Engineer: The target is a bacterial phytanoyl-CoA dioxygenase: MDTDQVLLSQCHHNCVMTKAPGYSSVTLWHQDIRYWRFEQPGLVSLWLALGRETEENGALKIIPGSHRMAFTHDRLDDAKFLKPELPENQALIATARNVELEPGDALLFHAQAFHAAGRNTTDRTKLSCVFTYHAAHNAPVPGTRSAQYASIPVG

The starting minibinder is: MSESILDVIVKFLGIDIDDLSFPKVRFPEDSVSPRASHFRFAYAAMKDPEKVLSFKDGDVYDFDGLTITVSDDPDDDDDDDSRTLNFTFTSN

Predicted complex (target, then binder):
């Protein structure tokens, strides 16, 4: 019996997200794992474009390889975003890439990957669907929000 | 983080990835039907964006042996114009 079965989280990023047209906030640089409580950080999100995603409508930006980097607490603010004034963070952000997607394309990213998004300056709502997966042996911490709903098998 | 968790998910979803650090994936339409029901639901939603725009807290859908319940995200305390609507999947 395979104990490394993949499960779909029902507590985190199992959803549709929208970004309204014309006047939207930016999403600052963050790692999702900082807000989740699992025994290990090895979760992966699938960000499925339900429509075209471009720089103009606030498509994700991601720092490649950032899931493998170590970050000390002094690089993050109290809300767990990268402090934009630090030269080390500025240099890291300069390596970021925009992720442009056609409908039906997806981005897979590790829960430790730094990502952000700009404004939606177009006249149409951006629609995305997000799923988050983990191995069965990587359990959520009991008594936390991450353990509130059981993950389900995928496949 | 082990690349093995990414490899397992990629293999399970039937996708071809050249770079696990920044994998953007295309889903061929004919590869969708043998995948898990939650993914097939999302792929069907992609074909009807006006329906997705109509989703609201408390909606219930049946799809491919799953019941999908839509709810407002309790963790969504962001002041921006983004909205998150969560899914809860249960078997019929």
């Amino acid at each position: 019996m395979d104990t490394d079965q993949v499960l779909l989280s029902q507590c985190h990023h199992n959803c549709v997200m929208t970004k309204a047209p014309g006047y939207s906030s930016v999403t600052l640089w963050h790692q999702d794992i900082r807000y989740w409580r699992f025994e290990q950080p090895g979760l992966v999100s699938l960000w499925l474009a339900l429509g075209r995603e471009t720089e103009e409508n606030g498509a994700l930006k991601i720092i490649p390889g950032s899931h493998r980097m170590a970050f000390t607490h002094d690089r993050l603010d109290d809300a767990k975003f990268l402090k934009p004034e630090l030269p080390e963070n500025q240099a890291l952000i300069a390596t970021a890439r925009n992720v442009e997607l056609e409908p039906g394309d997806a981005l897979l990213f590790h829960a430790q990957a730094f990502h952000a998004a700009g404004r939606n300056t177009t006249d149409r709502t951006k629609l995305s669907c997000v799923f988050t997966y983990h191995a069965a042996h990587n359990a959520p911490v009991p008594g936390t929000r991450s353990a509130q709903y059981a993950s389900i098998p995928v496949g | 983080m082990s690349e093995s968790i990414l490899d397992v998910i990629v293999k399970f979803l039937g996708i071809d990835i050249d770079d696990l650090s920044f994998p953007k994936v295309r889903f061929p339409e004919d590869s969708v039907s043998p995948r898990a029901s939650h993914f097939r639901f999302a792929y069907a939603a992609m074909k009807d964006p006006e329906k997705v725009l109509s989703f609201k807290d408390g909606d219930v859908y049946d799809f491919d042996g799953l019941t999908i319940t839509v709810s407002d995200d309790p963790d969504d305390d962001d002041d921006d114009d983004s909205r998150t609507l969560n899914f809860t999947f249960t078997s019929n």

Analyst: All structures and outcomes here are computed predictions of the interface, not measurements.

Engineer: In the binder's first strand, P23 lies against target L108 and shares a backbone hydrogen bond with it, while loop residue D80 has no stable contact. Does the P23V, D80N variant outperform the starting sequence?

Analyst: No, it is predicted to underperform by a wide margin. V23 keeps both interactions and N80 stays free. The first helix's contacts rearrange, but nothing clearly explains so large a loss. The start remains the parent sequence.

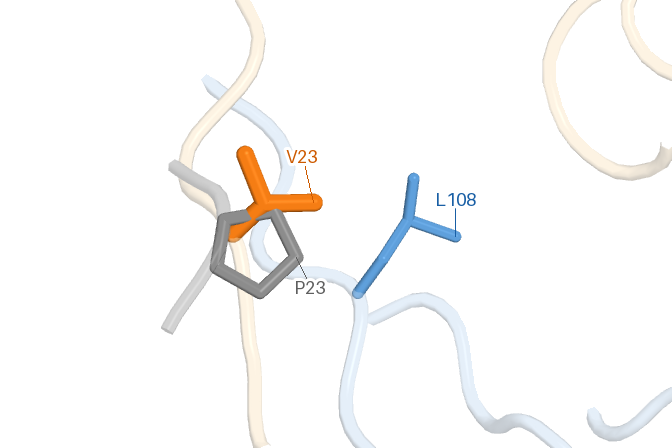
P23V beside target L108, with the old side chain gray, the new one orange and target residues blue. The close-ups each come from a single predicted structure, whose polar contacts are dashed; only those that persist from model to model count as bonds in the text.

Engineer: V52, in the third helix, touches target V16, L50 and L127, and R83, in the fourth strand, pairs with target T18. With V52A and R83L, does binding drop?

Analyst: No, predicted binding holds steady. A52 only grazes target L50 and L127, while L83 keeps the pairing, probably because it runs through the backbone.

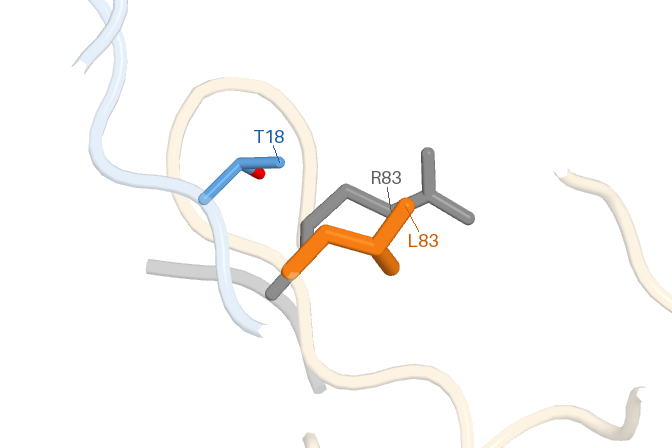
R83L beside target T18.

Engineer: First-helix L6 touches target V44, third-helix L53 meets target T125 and L127, and fourth-strand L85 pairs with target V16. Should L6M, L53M and L85I improve the binder?

Analyst: No, expect no meaningful change. M6 reaches target V44, L108 and F109, M53 meets target T18 and L127, and I85 stays paired. These swaps seem to trade one hydrophobic fit for another.

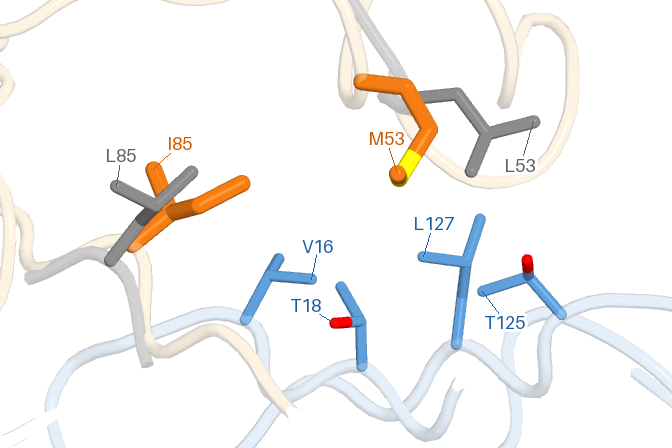
L53M and L85I with target V16, T18, T125 and L127.

Engineer: First-helix V8 touches target V6, and first-strand K24 meets target L101 and the E100 backbone. Fourth-strand F89 nestles among target L8, N14, F131 and I152, its backbone bonding to Q10. Would V8I, K24E and F89L keep, gain or lose binding?

Analyst: They are predicted to lose binding. I8 and L89 make no lasting contact, and E24 keeps target L101 but sits near the similarly negative D105. Lost aromatic packing and charge repulsion could both contribute.

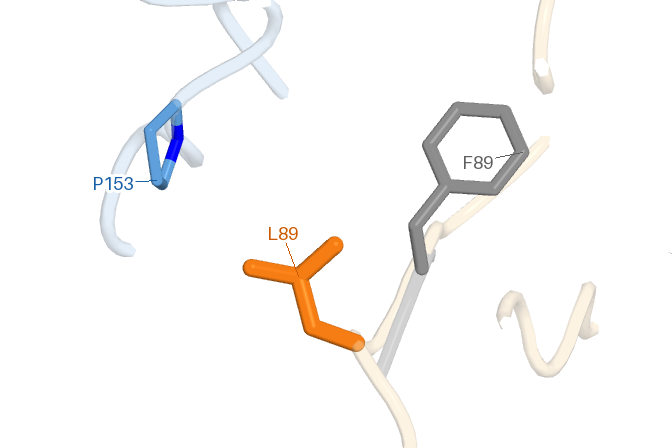
F89L near target P153, with the old binder overlaid on the new pose.

Engineer: First-helix F12 rests on target V154 and G155, L6 touches target V44, and L85 pairs with target V16. Would the L6M, F12M, L85Q variant outcompete the parent sequence?

Analyst: Plausibly not; they are modelled as evenly matched. M6 now meets target V6 and V154, M12 meets target V44, L108 and F109, and Q85 stays paired. The helix apparently has several comparable ways to cover this hydrophobic surface.

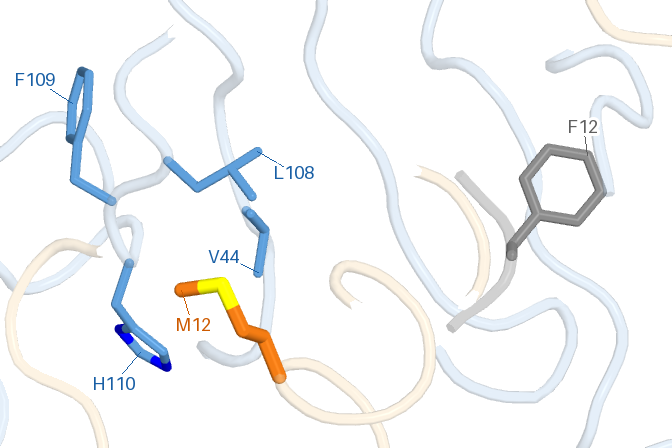
F12M with target V44, L108 and F109, the old binder overlaid on the new pose.

Engineer: First-strand F22 touches target I62, R97, V99 and L107, second-helix A42 touches target F131, and L85 pairs with target V16. Does the F22V, A42G, L85Y variant outperform the parent sequence?

Analyst: No, they are predicted to perform alike. V22 retains only target R97, G42 merely brushes its neighbours, and Y85 keeps its backbone bond. The F22 ring may matter less than its contacts suggest.

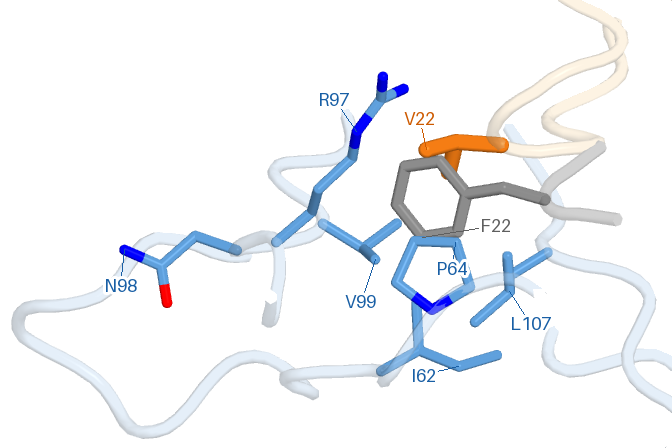
F22V among target I62, R97, V99 and L107.

Engineer: In the first helix, L6 touches target V44 and L13 grazes target L46. Judge the L6I, L13A variant: does binding drop?

Analyst: No, it is expected to hold steady. Neither new residue has a stable contact, and the helix loses other packing. New contacts from binder F22 to target P64, and binder R26 to target P103 and G104, may compensate.

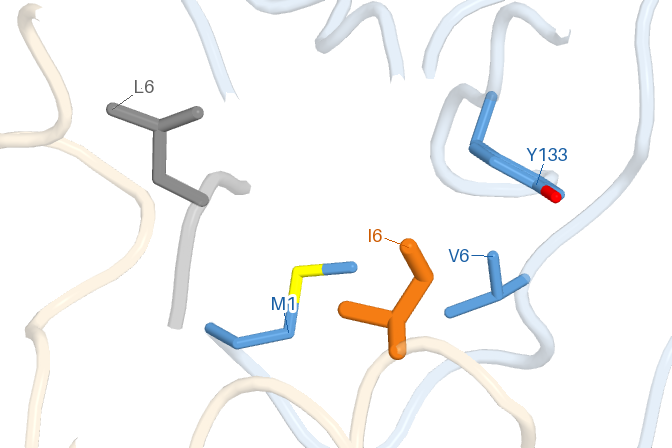
L6I near target M1, V6 and Y133, with the old binder overlaid on the new pose.

Engineer: L53 lies against target T125 and L127, and fourth-strand T84 against target C15 and M17. If we introduce L53E and T84I, should the binder improve?

Analyst: No, expect little difference. Both keep those partners, and E53 adds a hydrogen bond to target T125. That bond may only repay the cost of drawing glutamate out of water.

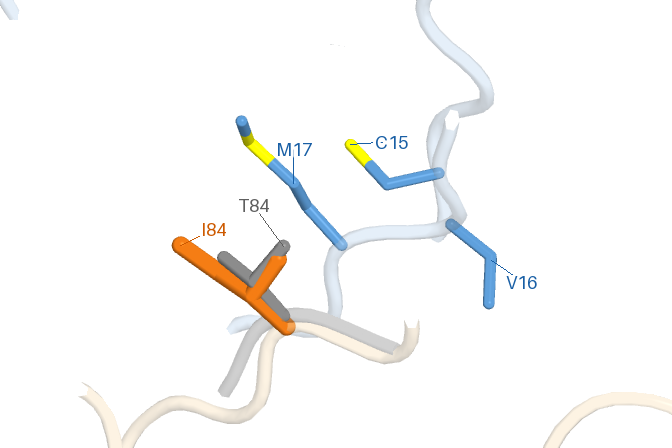
T84I beside target C15, V16 and M17.

Engineer: First-strand R26 forms a salt bridge with target D105, loop residue F27 skims target L46, L48, G104 and A106, and F89 occupies its site around target F131. Would R26F, F27R and F89E keep, gain or lose binding?

Analyst: The prediction is a loss. F26 only brushes target G104, R27 finds no partner, and E89 retains just target I152. The binder shifts, breaking its pairing with target L108. Both variants replacing F89 decline, which suggests that this largely hydrophobic site prefers the ring, though neither isolates it.

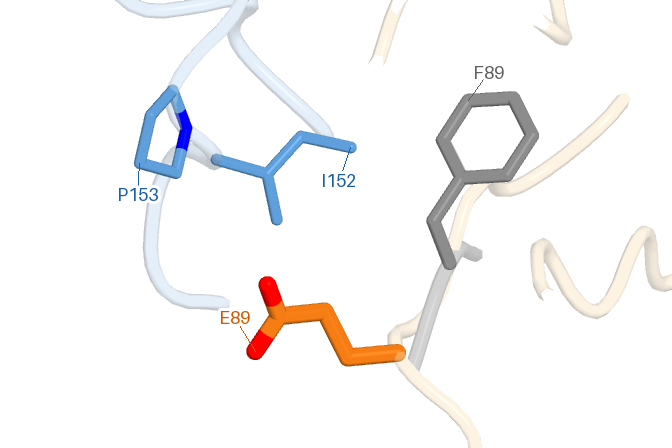
F89E near target I152 and P153, with the old binder overlaid on the new pose.

Engineer: P23 pairs with and rests on target L108, while second-helix A45 has no stable contact. Would the P23K, A45L variant outcompete the parent sequence?

Analyst: Yes, the predictions suggest it would. K23 keeps the backbone bond, and L45 reaches target L50. The pose shifts, bringing binder I5 onto target L46. Added hydrophobic packing and the new seating may both help, but the swaps cannot be credited separately. This variant becomes the parent sequence.

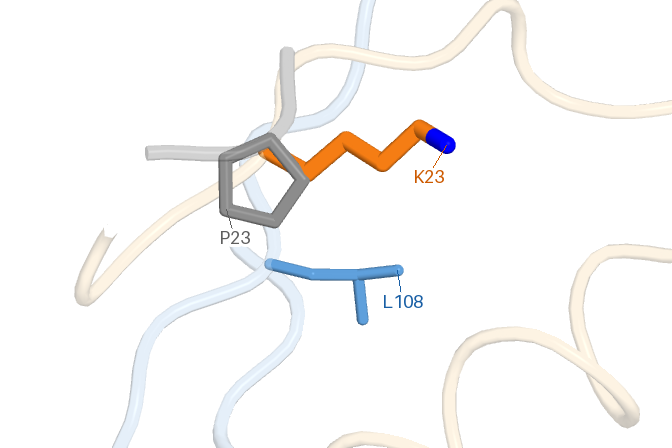
P23K beside target L108.

Engineer: In the first helix, I5 now touches target L46, and I9 touches target L108 and Y133. L85 still pairs with target V16. Does the I5L, I9A, L85I variant outperform the new parent sequence?

Analyst: No, it is predicted to underperform. L5 and I85 keep their partners, but A9 loses target L108, and the helix loses contacts with target M1 and T3. Alanine may be too short to span the patch, although the other swaps could contribute.

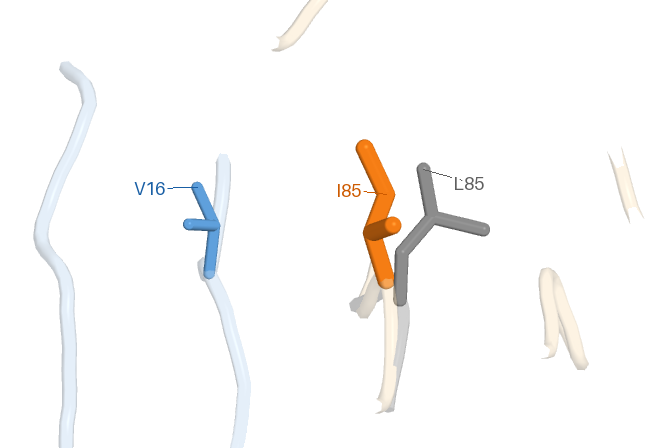
L85I beside target V16.

Engineer: Second-helix M46 touches target L48 and G104, and D80 remains free. With M46L and D80P, does binding drop?

Analyst: No, computed binding holds steady. L46 settles against target L50, P103 and G104, and P80 has no lasting contact. Leucine looks like an equivalent hydrophobic filler here.

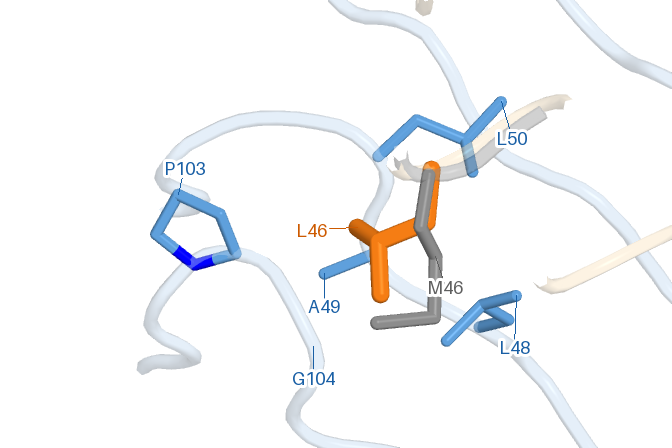
M46L among target L48, L50, P103 and G104.

Engineer: F12 now touches target V44 and F109. Loop residue S21 hydrogen-bonds to target G65, S66, H67 and H110, while R26 meets target P103 and G104 and bridges to D105. Should F12M, S21A and R26Y bring an improvement?

Analyst: No, expect much the same binding. M12 keeps its patch and adds target L108. A21 retains only the backbone bond to target H110 among those hydrogen bonds, and Y26 gives up the salt bridge. These polar links may add little, or new contacts may offset their loss.

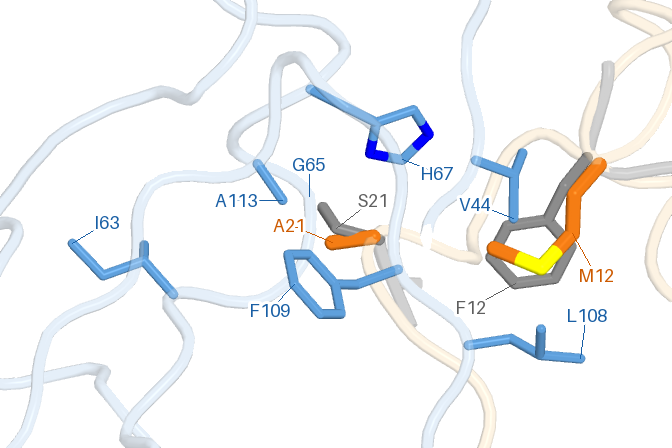
S21A and F12M with target V44, G65, H67, L108 and F109.

Engineer: First-helix G14 grazes target M1, loop residue D19 bonds to the target G65 backbone and forms a salt bridge with target R68, and M46 touches target L48 and G104. Would G14F, D19K and M46L keep, gain or lose binding?

Analyst: They are predicted to gain binding. F14 lies against target V6 and A135, K19 only brushes target H67, and L46 meets target L50, P103 and G104. Binder I17 also gains target G42 and H110. Since M46L appears in an earlier neutral variant, the new aromatic packing or a rearranged loop seems the likelier cause. All three swaps enter the parent sequence.

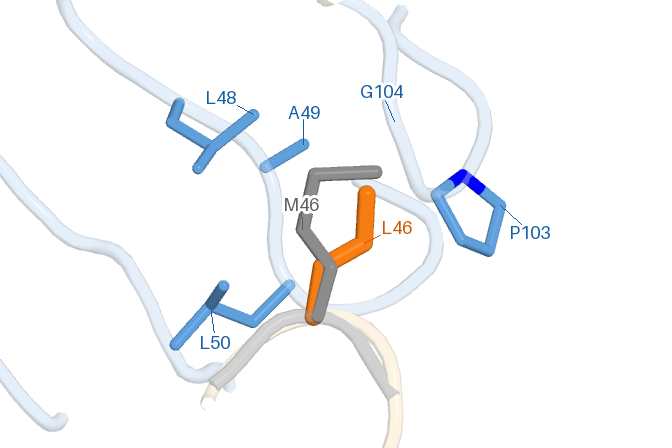
M46L with target L48, L50, P103 and G104.

Engineer: I9 touches target L108 and Y133, loop residue I17 rests on target G42 and H110 with a backbone bond to the latter, and R83 pairs with target T18. Would the I9W, I17S, R83H variant outcompete this parent sequence?

Analyst: No, it is expected to lose. W9 and H83 keep their partners, but S17 exchanges its contacts for a backbone bond to target H67. Serine probably cannot replace isoleucine's packing, and tryptophan's bulk may also unsettle the helix.

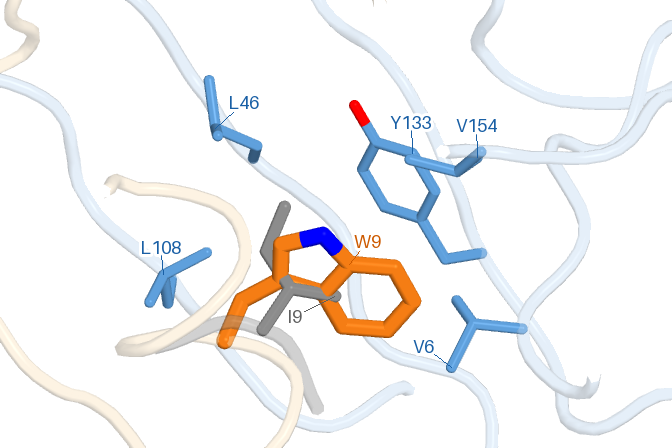
I9W among target V6, L46, L108 and Y133.

Engineer: First-strand V25 pairs with target A106 and touches L108, and loop residue D81 pairs with target A20. Fourth-strand F87 bonds to target N14 and covers it along with C15 and V16. Does the V25I, D81L, F87L variant outperform the parent sequence?

Analyst: No, their predicted performance is alike. L81 adds packing against target A20, Y23 and S24, while L87 loses target V16. All three keep their backbone bonds, which probably explains the tolerance.

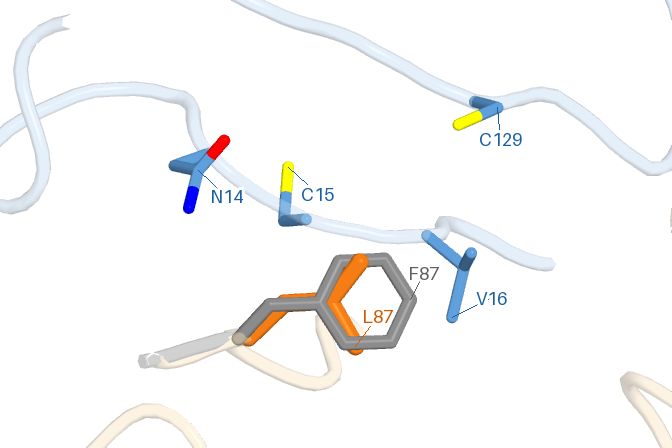
F87L beside target N14, C15 and V16.

Engineer: F22 now touches target I62, P64, L107 and F109, while third-helix S54 and fourth-strand S91 have no stable partners. Judge the F22A, S54A, S91I variant: does binding drop?

Analyst: No, modelled binding holds steady. A22 keeps target L107 and F109, A54 stays free, and I91 reaches target I152 and P153. The F22 ring again seems dispensable, though I91 might mask a cost.

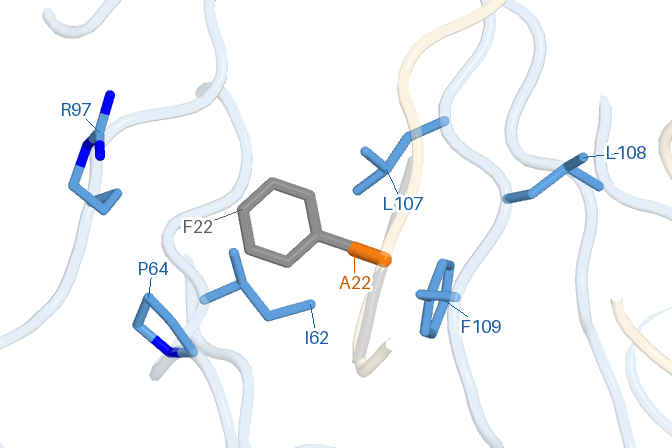
F22A among target I62, P64, L107 and F109.

Engineer: Which sequence is best overall?

Analyst: The one carrying G14F, D19K, P23K, A45L and M46L, which is predicted to bind far better than the start: MSESILDVIVKFLFIDIDKLSFKKVRFPEDSVSPRASHFRFAYALLKDPEKVLSFKDGDVYDFDGLTITVSDDPDDDDDDDSRTLNFTFTSN

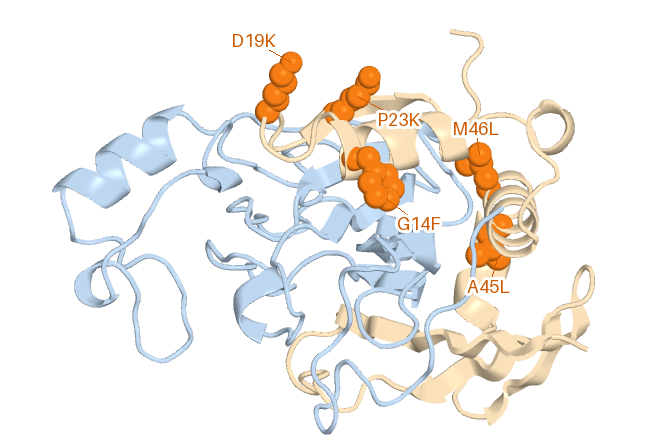
The final complex, with the target pale blue, the binder pale orange and side chains that differ from the start as orange spheres.

Engineer: What does this target want from a binder?

Analyst: The predictions favor backbone pairing along two target strands, supported by hydrophobic packing. Binder residues 23 and 25 pair with target L108 and A106, and binder residues 83, 85 and 87 with target T18, V16 and N14. Side chains can vary there, especially at 85, though position 23 needs care: valine appears in a large loss and lysine in a gain.

For packing, they favor a medium-sized aliphatic residue at binder position 9 against target L108 and Y133, another at 17 against target G42 and H110, and phenylalanine at 89 beside target L8 and F131. The improved variants also place binder F14 on target V6 and A135, and binder L45 on target L50. The binder's F22 ring and its salt bridges from positions 19 and 26 appear negotiable.

The predictions argue against alanine or tryptophan at binder position 9, serine at 17, leucine or glutamate at 89, and a negative charge at 24 near target D105. Every variant combines swaps, so each of these preferences remains an inference.